# Fitting a nanobody to a helical site on maleylacetoacetate isomerase

How does a binder cover greasy side chains without stranding the charges beside them? This site on maleylacetoacetate isomerase from Rhodospirillales mixes leucines and phenylalanines, which favor burial, with lysines and acidic residues, which need water or polar partners.

Target sequence: MIKLYDFFNSGASYRTRIALNLKKLDYEQIPIHLTQDGGKQFSEEYSNINPQNYVPTLIDGNVQVIQSMAIMEYLEELYPEPRLLPGSIADRANIRALANIVACDIHPINNLRVRLFLENEMQVDKLKQKLWIENWIFSGFSAYEKAYNAGPKGKFSYGDSPTIADACLIPQMANARRNDCDLSNFTILQSIEYECNQLAPFSKALPDNQPK

Starting nanobody: QVQLVESGGGPVEAGGSLRLSCAASGRTDDLIAMAWFRQAPGKEREFLSVLQLKFNIASIADSVKGRFTMSRDPAKITVYLQMNGLKPEDTAVYYCAAVSKVLDGRGYPVGLDTDWGQGTQVTVSS

In silico complex, binder last:
């Protein structure tokens, strides 16, 4: 039985839930509440499981994988069908590049822990915090749309089947909306979001549909 | 430094509309955003809206969403605050702000600086 250390509102956990659901894999969710009691991710027990004190962590028998991108690669290699990294070497490279716009260049620098550090430790005012959030989300989403246009296009990020790129994008779009970002100019991303959210694997992964 | 000239304030009856404008001049090459704030008597300065020039996307504070909109003249560095359905509670001094990059001698960013306009009074009578 696959076990997922998870928090319903974690963007990286949300990616992992989408990937597991797209692969049609059963898993036990083990909640780690990131704000109760100062953050359950900092308990001695969980620190021994994930040395970064982040979610998600995937457990598959004796295998323990941290980092949502590594988890999705692990799942793709072990359970190749349905493919989330389909096609040629070049197709798979381009899909990874799309996913990593989010995973490397938007999510980590806009995570709640970074925003709290800016506010509390660096005393960044609310206007400048808003500019920070928007700058990285809008720059990344602009680059994503340009990369989409350079690729095969289609209903999803890369062609007509969902990939790990979509698994990363959809949680980031939800995060942008929670931060009151106006996404109306990103019409390609909104179309992809609509198509993804019509699929059960994406809707089942929604934060509101998770055990609390 | 960026110089900001606000205009368009004044008295208005409740339910009425005003359009504020703010023209930016001076060292505008490093300007990244323009914003609107207001300050009612006895209260702290309140954020209303911000527009990042690079993206041309405006964000509006929840307190005025649906009534206020922010826009930009594409030919100039001039921003507008369109205020509809004005209420006596909207009476305040309205400030324009400009956020610019601070660059070192090699042209690398080392920080942000905020310049403020003098403010324009909006008075909404009941």
């Amino acid at each position: 039985m696959i076990k997922l250390y998870d928090f319903f509102n974690s963007g990286a956990s949300y990616r992992t839930r989408i990937a597991l659901n797209l692969k049609k894999l059963d898993y036990e969710q083990i909640p780690i509440h990131l704000t109760q009691d100062g953050g359950k991710q900092f308990s001695e027990e969980y620190s021994n499981i994930n040395p970064q004190n982040y979610v998600p962590t995937l457990i598959d028998g004796n295998v323990q994988v941290i980092q949502s991108m590594a988890i999705m690669e692990y799942l793709e290699e072990l359970y190749p069908e349905p493919r989330l990294l389909p096609g040629s070497i070049a197709d798979r490279a381009n899909i990874r590049a799309l996913a990593n716009i989010v995973a490397c260049d938007i999510h980590p620098i806009n995570n709640l822990r970074v925003r709290l550090f800016l506010e509390n430790e660096m005393q960044v005012d609310k206007l400048k915090q808003k500019l920070w959030i928007e700058n990285w989300i809008f720059s990344g989403f602009s680059a994503y749309e340009k990369a989409y246009n350079a690729g095969p296009k289609g209903k999803f990020s890369y062609g007509d089947s969902p990939t790990i790129a979509d698994a990363c994008l959809i949680p980031q779009m939800a995060n942008a909306r929670r931060n009151d970002c106006d996404l109306s100019n990103f019409t390609i991303l909104q179309s992809i979001e609509y198509e993804c959210n019509q699929l059960a694997p994406f809707s089942k992964a929604l934060p509101d549909n998770q055990p609390k | 430094q960026v110089q900001l000239v606000e205009s368009g304030g004044g008295p208005v009856e409740a339910g009425g509309s005003l359009r504020l404008s703010c023209a930016a001049s001076g060292r505008t090459d490093d300007l990244i955003a323009m914003a609107w704030f207001r300050q009612a008597p006895g209260k702290e300065r309140e954020f209303l809206s911000v527009l990042q020039l690079k993206f041309n996307i405006a964000s509006i504070a929840d307190s005025v969403k649906g009534r206020f909109t922010m826009s930009r003249d594409p030919a100039k560095i001039t921003v507008y605050l369109q205020m509809n359905g004005l209420k006596p509670e909207d009476t305040a001094v309205y400030y324009c702000a400009a956020v610019s990059k601070v660059l070192d001698g090699r042209g690398y960013p080392v920080g942000l600086d905020t310049d403020w306009g003098q403010g324009t009074q909006v008075t909404v009578s009941s």

Numbering runs sequentially along each chain, without an antibody scheme. The site comprises a target helix spanning Lys126 to Ser139 and loop residues including Asp182 and Phe186. All substitutions are in the binder, and each mutant is compared with the reference, the best design so far. Every structure and binding change here is computed, and none is confirmed by measurement.

## 1. Positions 54, 55 and 57

Lysine 54 to threonine, phenylalanine 55 to glycine and isoleucine 57 to phenylalanine, versus the reference: a large predicted advantage to the reference. In CDR2, Phe55 and Ile57 both lie against target Phe138. Removing one ring and adding another may spoil that fit, and the mutant cannot be placed reliably.

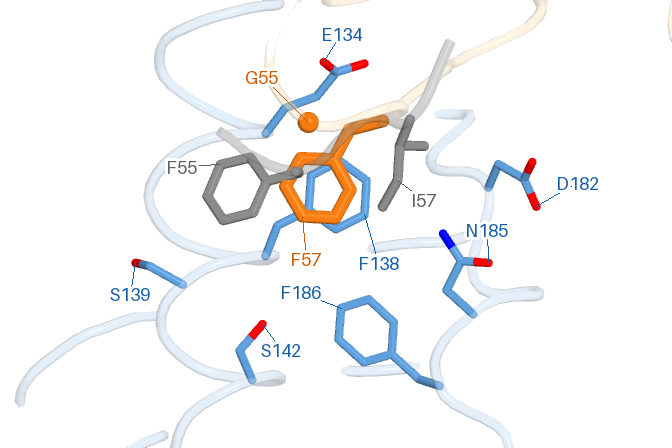
Isoleucine 57 to phenylalanine and phenylalanine 55 to glycine near target Phe138 and Phe186, with old side chains gray, new ones orange and target residues blue. Dashes in these pictures mark polar contacts in a single prediction; the text goes by what most predictions agree on, which may be fewer bonds.

## 2. Positions 56 and 112

The bottom line on asparagine 56 to glycine and leucine 112 to phenylalanine is much poorer predicted binding. Asn56 grazes target Asn185, while Leu112 rests against target Lys128. With no dependable complex, loop flexibility and ring bulk both remain suspects.

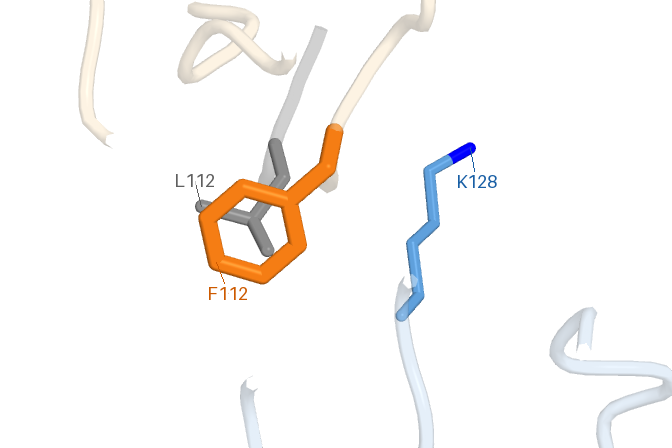
Leucine 112 to phenylalanine beside target Lys128.

## 3. Positions 99 and 113

For valine 99 to leucine and aspartate 113 to glutamate, the model gives severely impaired binding. Val99 meets target Leu127 and Leu131, and Asp113 has no lasting partner. Each gains just one carbon, yet no convincing binding mode emerges.

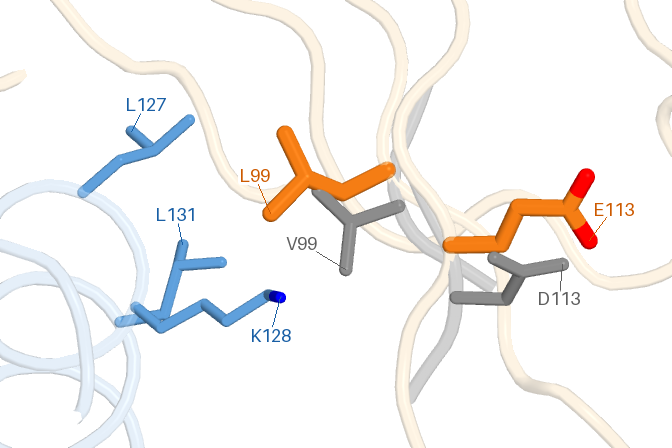
Valine 99 to leucine and aspartate 113 to glutamate, with target Leu127, Lys128 and Leu131.

## 4. Positions 57 and 112

Isoleucine 57 to leucine with leucine 112 to phenylalanine renders predicted binding far weaker. Ile57 fits against target Phe138, Asp182 and Phe186, but the mutant's placement is uncertain. Phe112 also appears in mutant 2, though neither mutant isolates it.

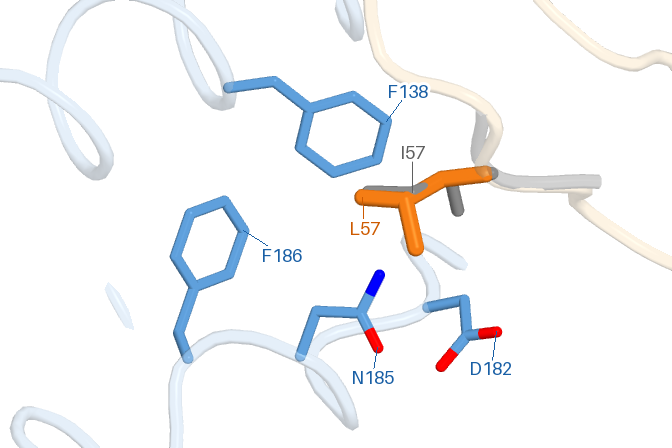
Isoleucine 57 to leucine near target Phe138, Asp182 and Phe186.

## 5. Positions 58 and 99

Alanine 58 to glutamine with valine 99 to leucine is expected to weaken binding greatly. Ala58 only brushes target Asp182, and Val99 sits on the target's leucines. Extra bulk may not fit this background, but there is no trustworthy structure to check.

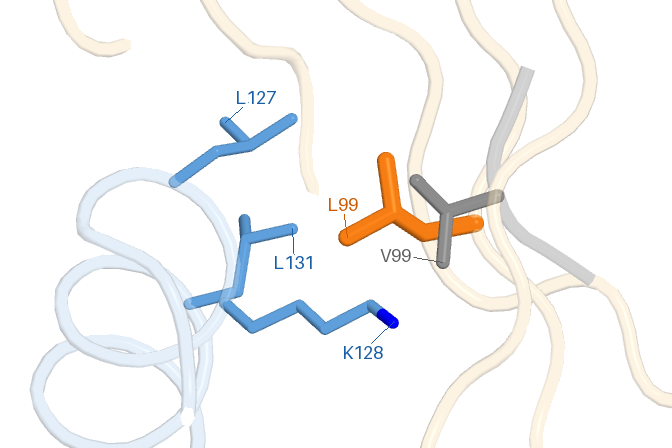
Valine 99 to leucine near target Leu127 and Leu131.

## 6. Positions 33, 50 and 52

Alanine 33 to aspartate, valine 50 to proline and glutamine 52 to tyrosine, against the reference: prediction strongly favors the reference. Ala33 and Gln52 touch target Leu131, and Val50 touches target Leu127. The mutant finds no clear docking position, perhaps because it buries a charge, distorts a strand or crowds the helix.

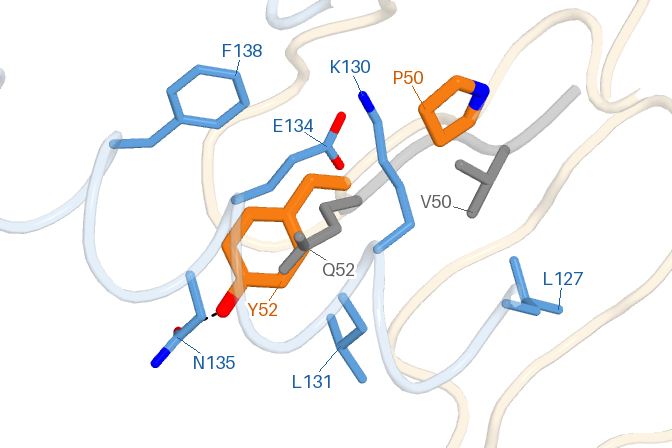
Glutamine 52 to tyrosine and valine 50 to proline near target Leu127, Leu131 and Glu134.

## 7. Positions 52 and 100

The verdict on glutamine 52 to asparagine and serine 100 to tyrosine is improved predicted binding, and both are carried forward. The shorter amide keeps the hydrogen bond to target Glu134 but gives up target Leu131, while binder Lys54 gains a hydrogen bond to target Asn135. Position 100 has no steady contact either way. CDR2 may settle better, although the credit belongs to the pair.

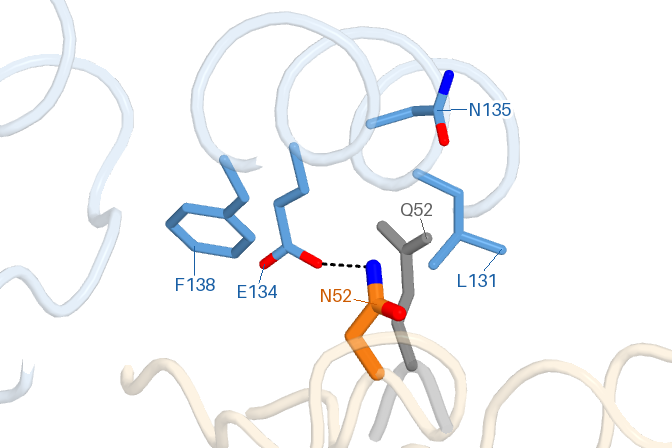
Glutamine 52 to asparagine near target Leu131, Glu134 and Asn135.

## 8. Positions 32, 57 and 112

Modelling isoleucine 32 to methionine, isoleucine 57 to leucine and leucine 112 to aspartate gives sharply impaired binding. In the reference, Ile32 grazes target Leu131, Ile57 covers the target's phenylalanines, and Leu112 lies along target Lys128. Aspartate could pair with that lysine but sacrifices nonpolar surface, and no reliable complex results.

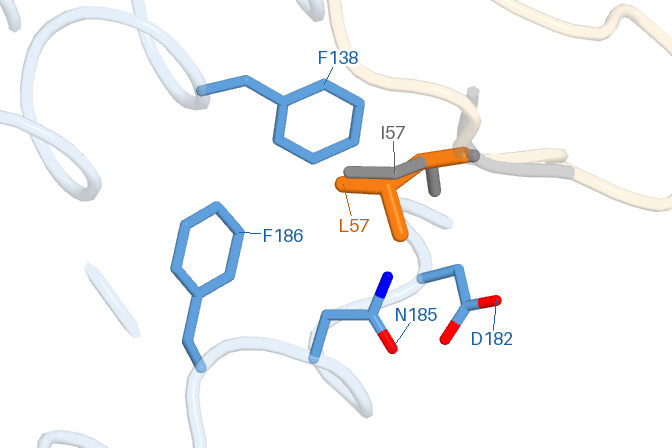
Isoleucine 57 to leucine beside target Phe138 and Phe186.

## 9. Positions 57 and 112

Isoleucine 57 to glycine with leucine 112 to lysine makes the binder far less potent in prediction. Glycine offers target Phe138 and Phe186 no side chain, and lysine may repel target Lys128. Both are inferences, since the mutant's orientation is unresolved.

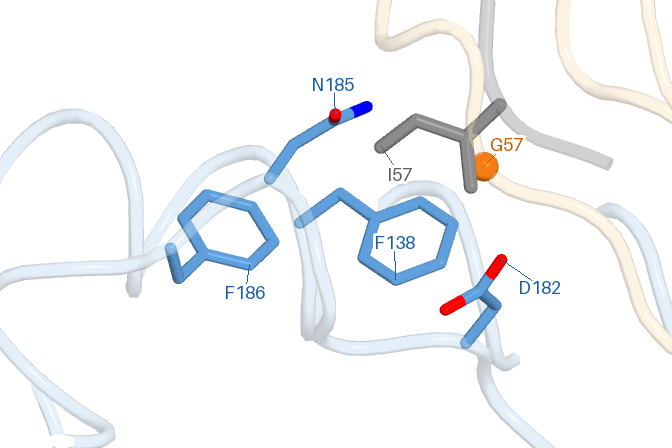
Isoleucine 57 to glycine beside target Phe138 and Phe186.

## 10. Positions 58 and 59

Alanine 58 to glycine with serine 59 to arginine is expected to weaken binding severely. Ser59 hydrogen bonds to target Glu134 and the backbone of target Asp182, bridging helix and loop. Arginine may be too long for this role despite its suitable charge, and no credible arrangement is found.

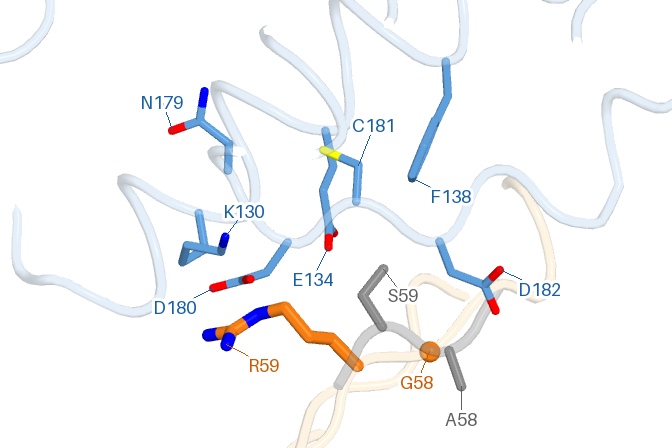
Serine 59 to arginine and alanine 58 to glycine near target Glu134 and Asp182.

## 11. Positions 52 and 100

Asparagine 52 to arginine and tyrosine 100 to threonine, versus the reference: a wide computed advantage to the reference. Asn52 bonds to target Glu134, whereas Tyr100 lacks a stable partner. The mutant cannot be positioned with confidence; arginine, like tyrosine earlier, may overfill position 52.

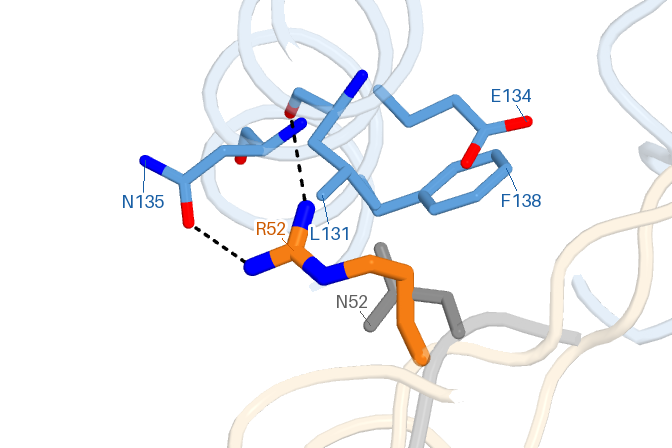
Asparagine 52 to arginine near target Glu134 and Asn135.

## 12. Positions 31 and 103

The net result of leucine 31 to isoleucine and leucine 103 to lysine is better predicted binding, and both join the reference. Neither position steadily touches the target before or after, so contacts do not explain the gain.

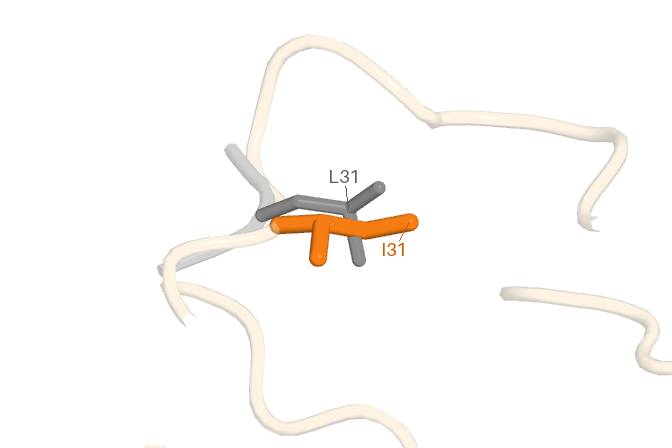
Leucine 31 to isoleucine, with no target residue close enough to draw.

## 13. Positions 32 and 97

For isoleucine 32 to tyrosine and alanine 97 to valine, the model returns impaired binding. Tyr32 turns a glancing contact with target Leu131 into packing and hydrogen bonds to target Asn135, while position 97 still skims target Leu127. However, Ser59 loses its bond to target Asp182, and Thr114 its bond to target Asp125. These losses may outweigh the local gains.

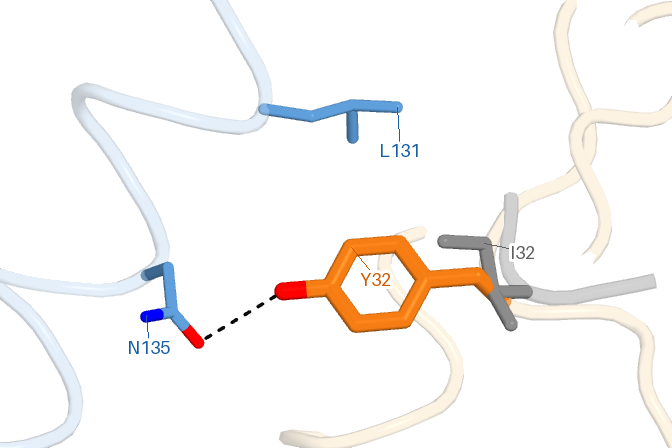
Isoleucine 32 to tyrosine beside target Leu131 and Asn135.

## 14. Positions 99 and 105

Valine 99 to leucine with glycine 105 to serine leaves predicted binding about the same, so the reference stays. Leu99 reaches target Lys128 as well as both leucines, and position 105 remains without steady contact. Binder Phe37 and Ser59 also pick up target Lys126 and Cys181, respectively. More contact need not mean a better design.

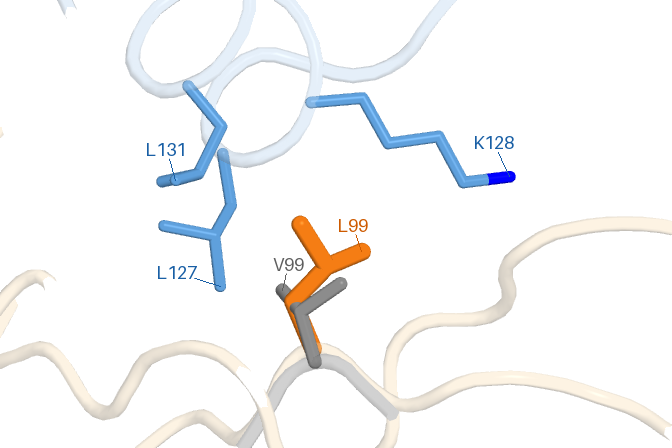
Valine 99 to leucine with target Leu127, Lys128 and Leu131.

## 15. Positions 58 and 113

Alanine 58 to glutamine with aspartate 113 to glutamate is expected to improve binding, and both are kept. As before, these positions only graze target Asp182 and Lys128. Binder Phe37 gains packing against target Lys126, but so it does in mutant 14, leaving the cause unclear.

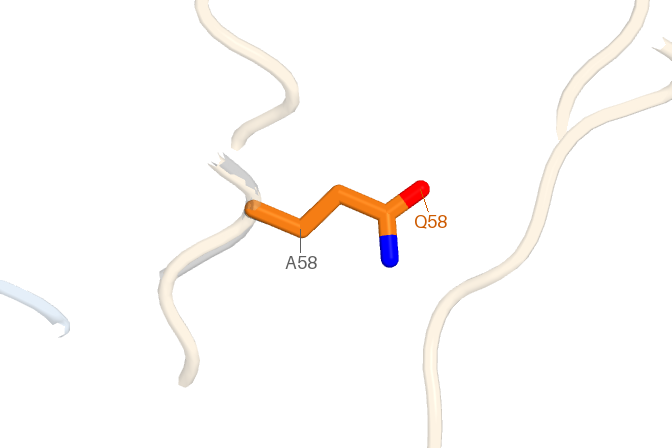
Alanine 58 to glutamine, with no target residue near enough to show.

## 16. Positions 99, 105 and 108

Valine 99 to leucine, glycine 105 to serine and tyrosine 108 to asparagine, versus the reference: predicted advantage to the mutant, which becomes the reference. Leu99 again adds target Lys128, binder Thr114 now also rests on target Leu127, and positions 105 and 108 make no lasting contact. The difference from mutant 14 could reflect Asn108, the background of Gln58 and Glu113, or both.

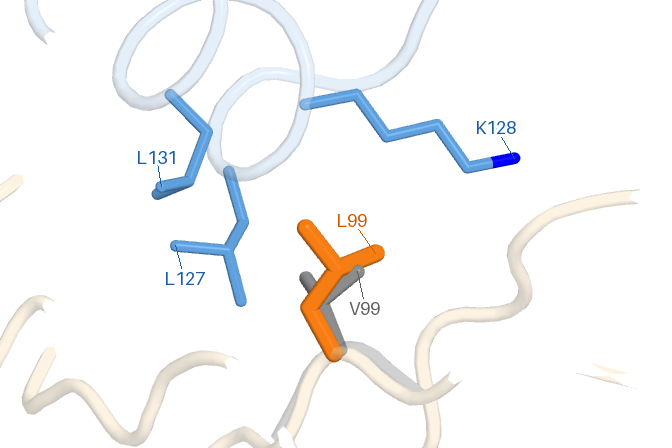
Valine 99 to leucine beside target Leu127, Lys128 and Leu131.

## 17. Positions 55, 58 and 114

The bottom line on phenylalanine 55 to tryptophan, glutamine 58 to lysine and threonine 114 to histidine is far poorer predicted binding. Trp55 trades target Asn135 for Ser142, and Lys58 still just brushes target Asp182. His114 keeps the bond to target Asp125, but both it and binder Ala35 lose target Leu127. The larger rings may nudge the binder out of position.

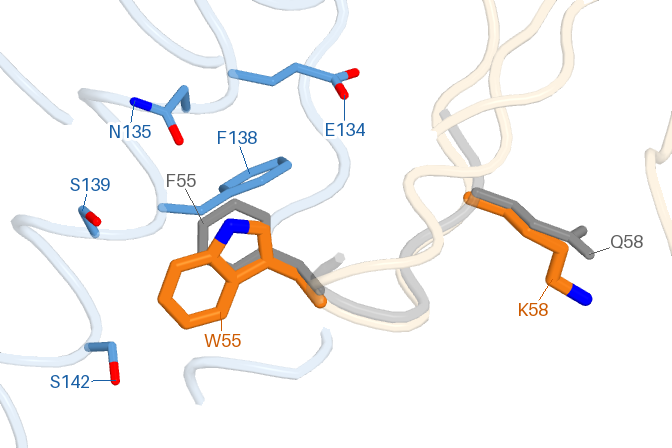
Phenylalanine 55 to tryptophan and glutamine 58 to lysine, with target Asn135, Phe138 and Ser142.

## The resulting design

Mutant 16 is the best overall, with far better predicted binding than the start. It also carries the substitutions of mutants 7, 12 and 15.

Final sequence: QVQLVESGGGPVEAGGSLRLSCAASGRTDDIIAMAWFRQAPGKEREFLSVLNLKFNIQSIADSVKGRFTMSRDPAKITVYLQMNGLKPEDTAVYYCAALYKVKDSRGNPVGLETDWGQGTQVTVSS

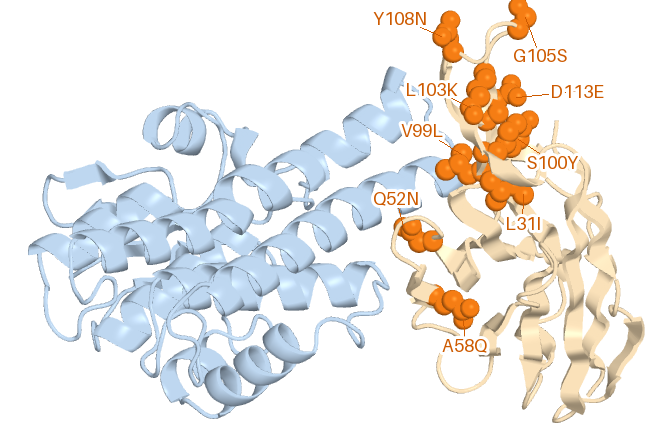
The final complex, with the target pale blue, the binder pale orange and side chains that differ from the start as orange spheres.

## What this target wants from a binder

The predictions favor nonpolar cover over two patches. Target Leu127 and Leu131 are met by the binder's small Ala33 and Ala35, aromatic Phe37 and aliphatic Leu99. The patch formed by target Phe138 and Phe186 takes a phenyl ring at binder position 55 and a branched isoleucine at 57. Binder Phe47 and Val50 cover target Lys130.

For polar contacts, the predictions mostly favor short side chains: Asn52 and Ser59 for target Glu134, and Thr114 for target Asp125. Ser59 also holds the target loop, Lys54 bonds to target Asn135, and the backbone of Leu112 bonds to target Lys128.

They disfavor mutants with bulky residues at 52 or 59, replacements for Phe55 or Ile57, or a ring or charge at 112, although each was tested alongside other substitutions. Context matters: Gln58, Leu99 and Glu113 all appear in poorly predicted early mutants, yet belong together in the design the predictions favor most.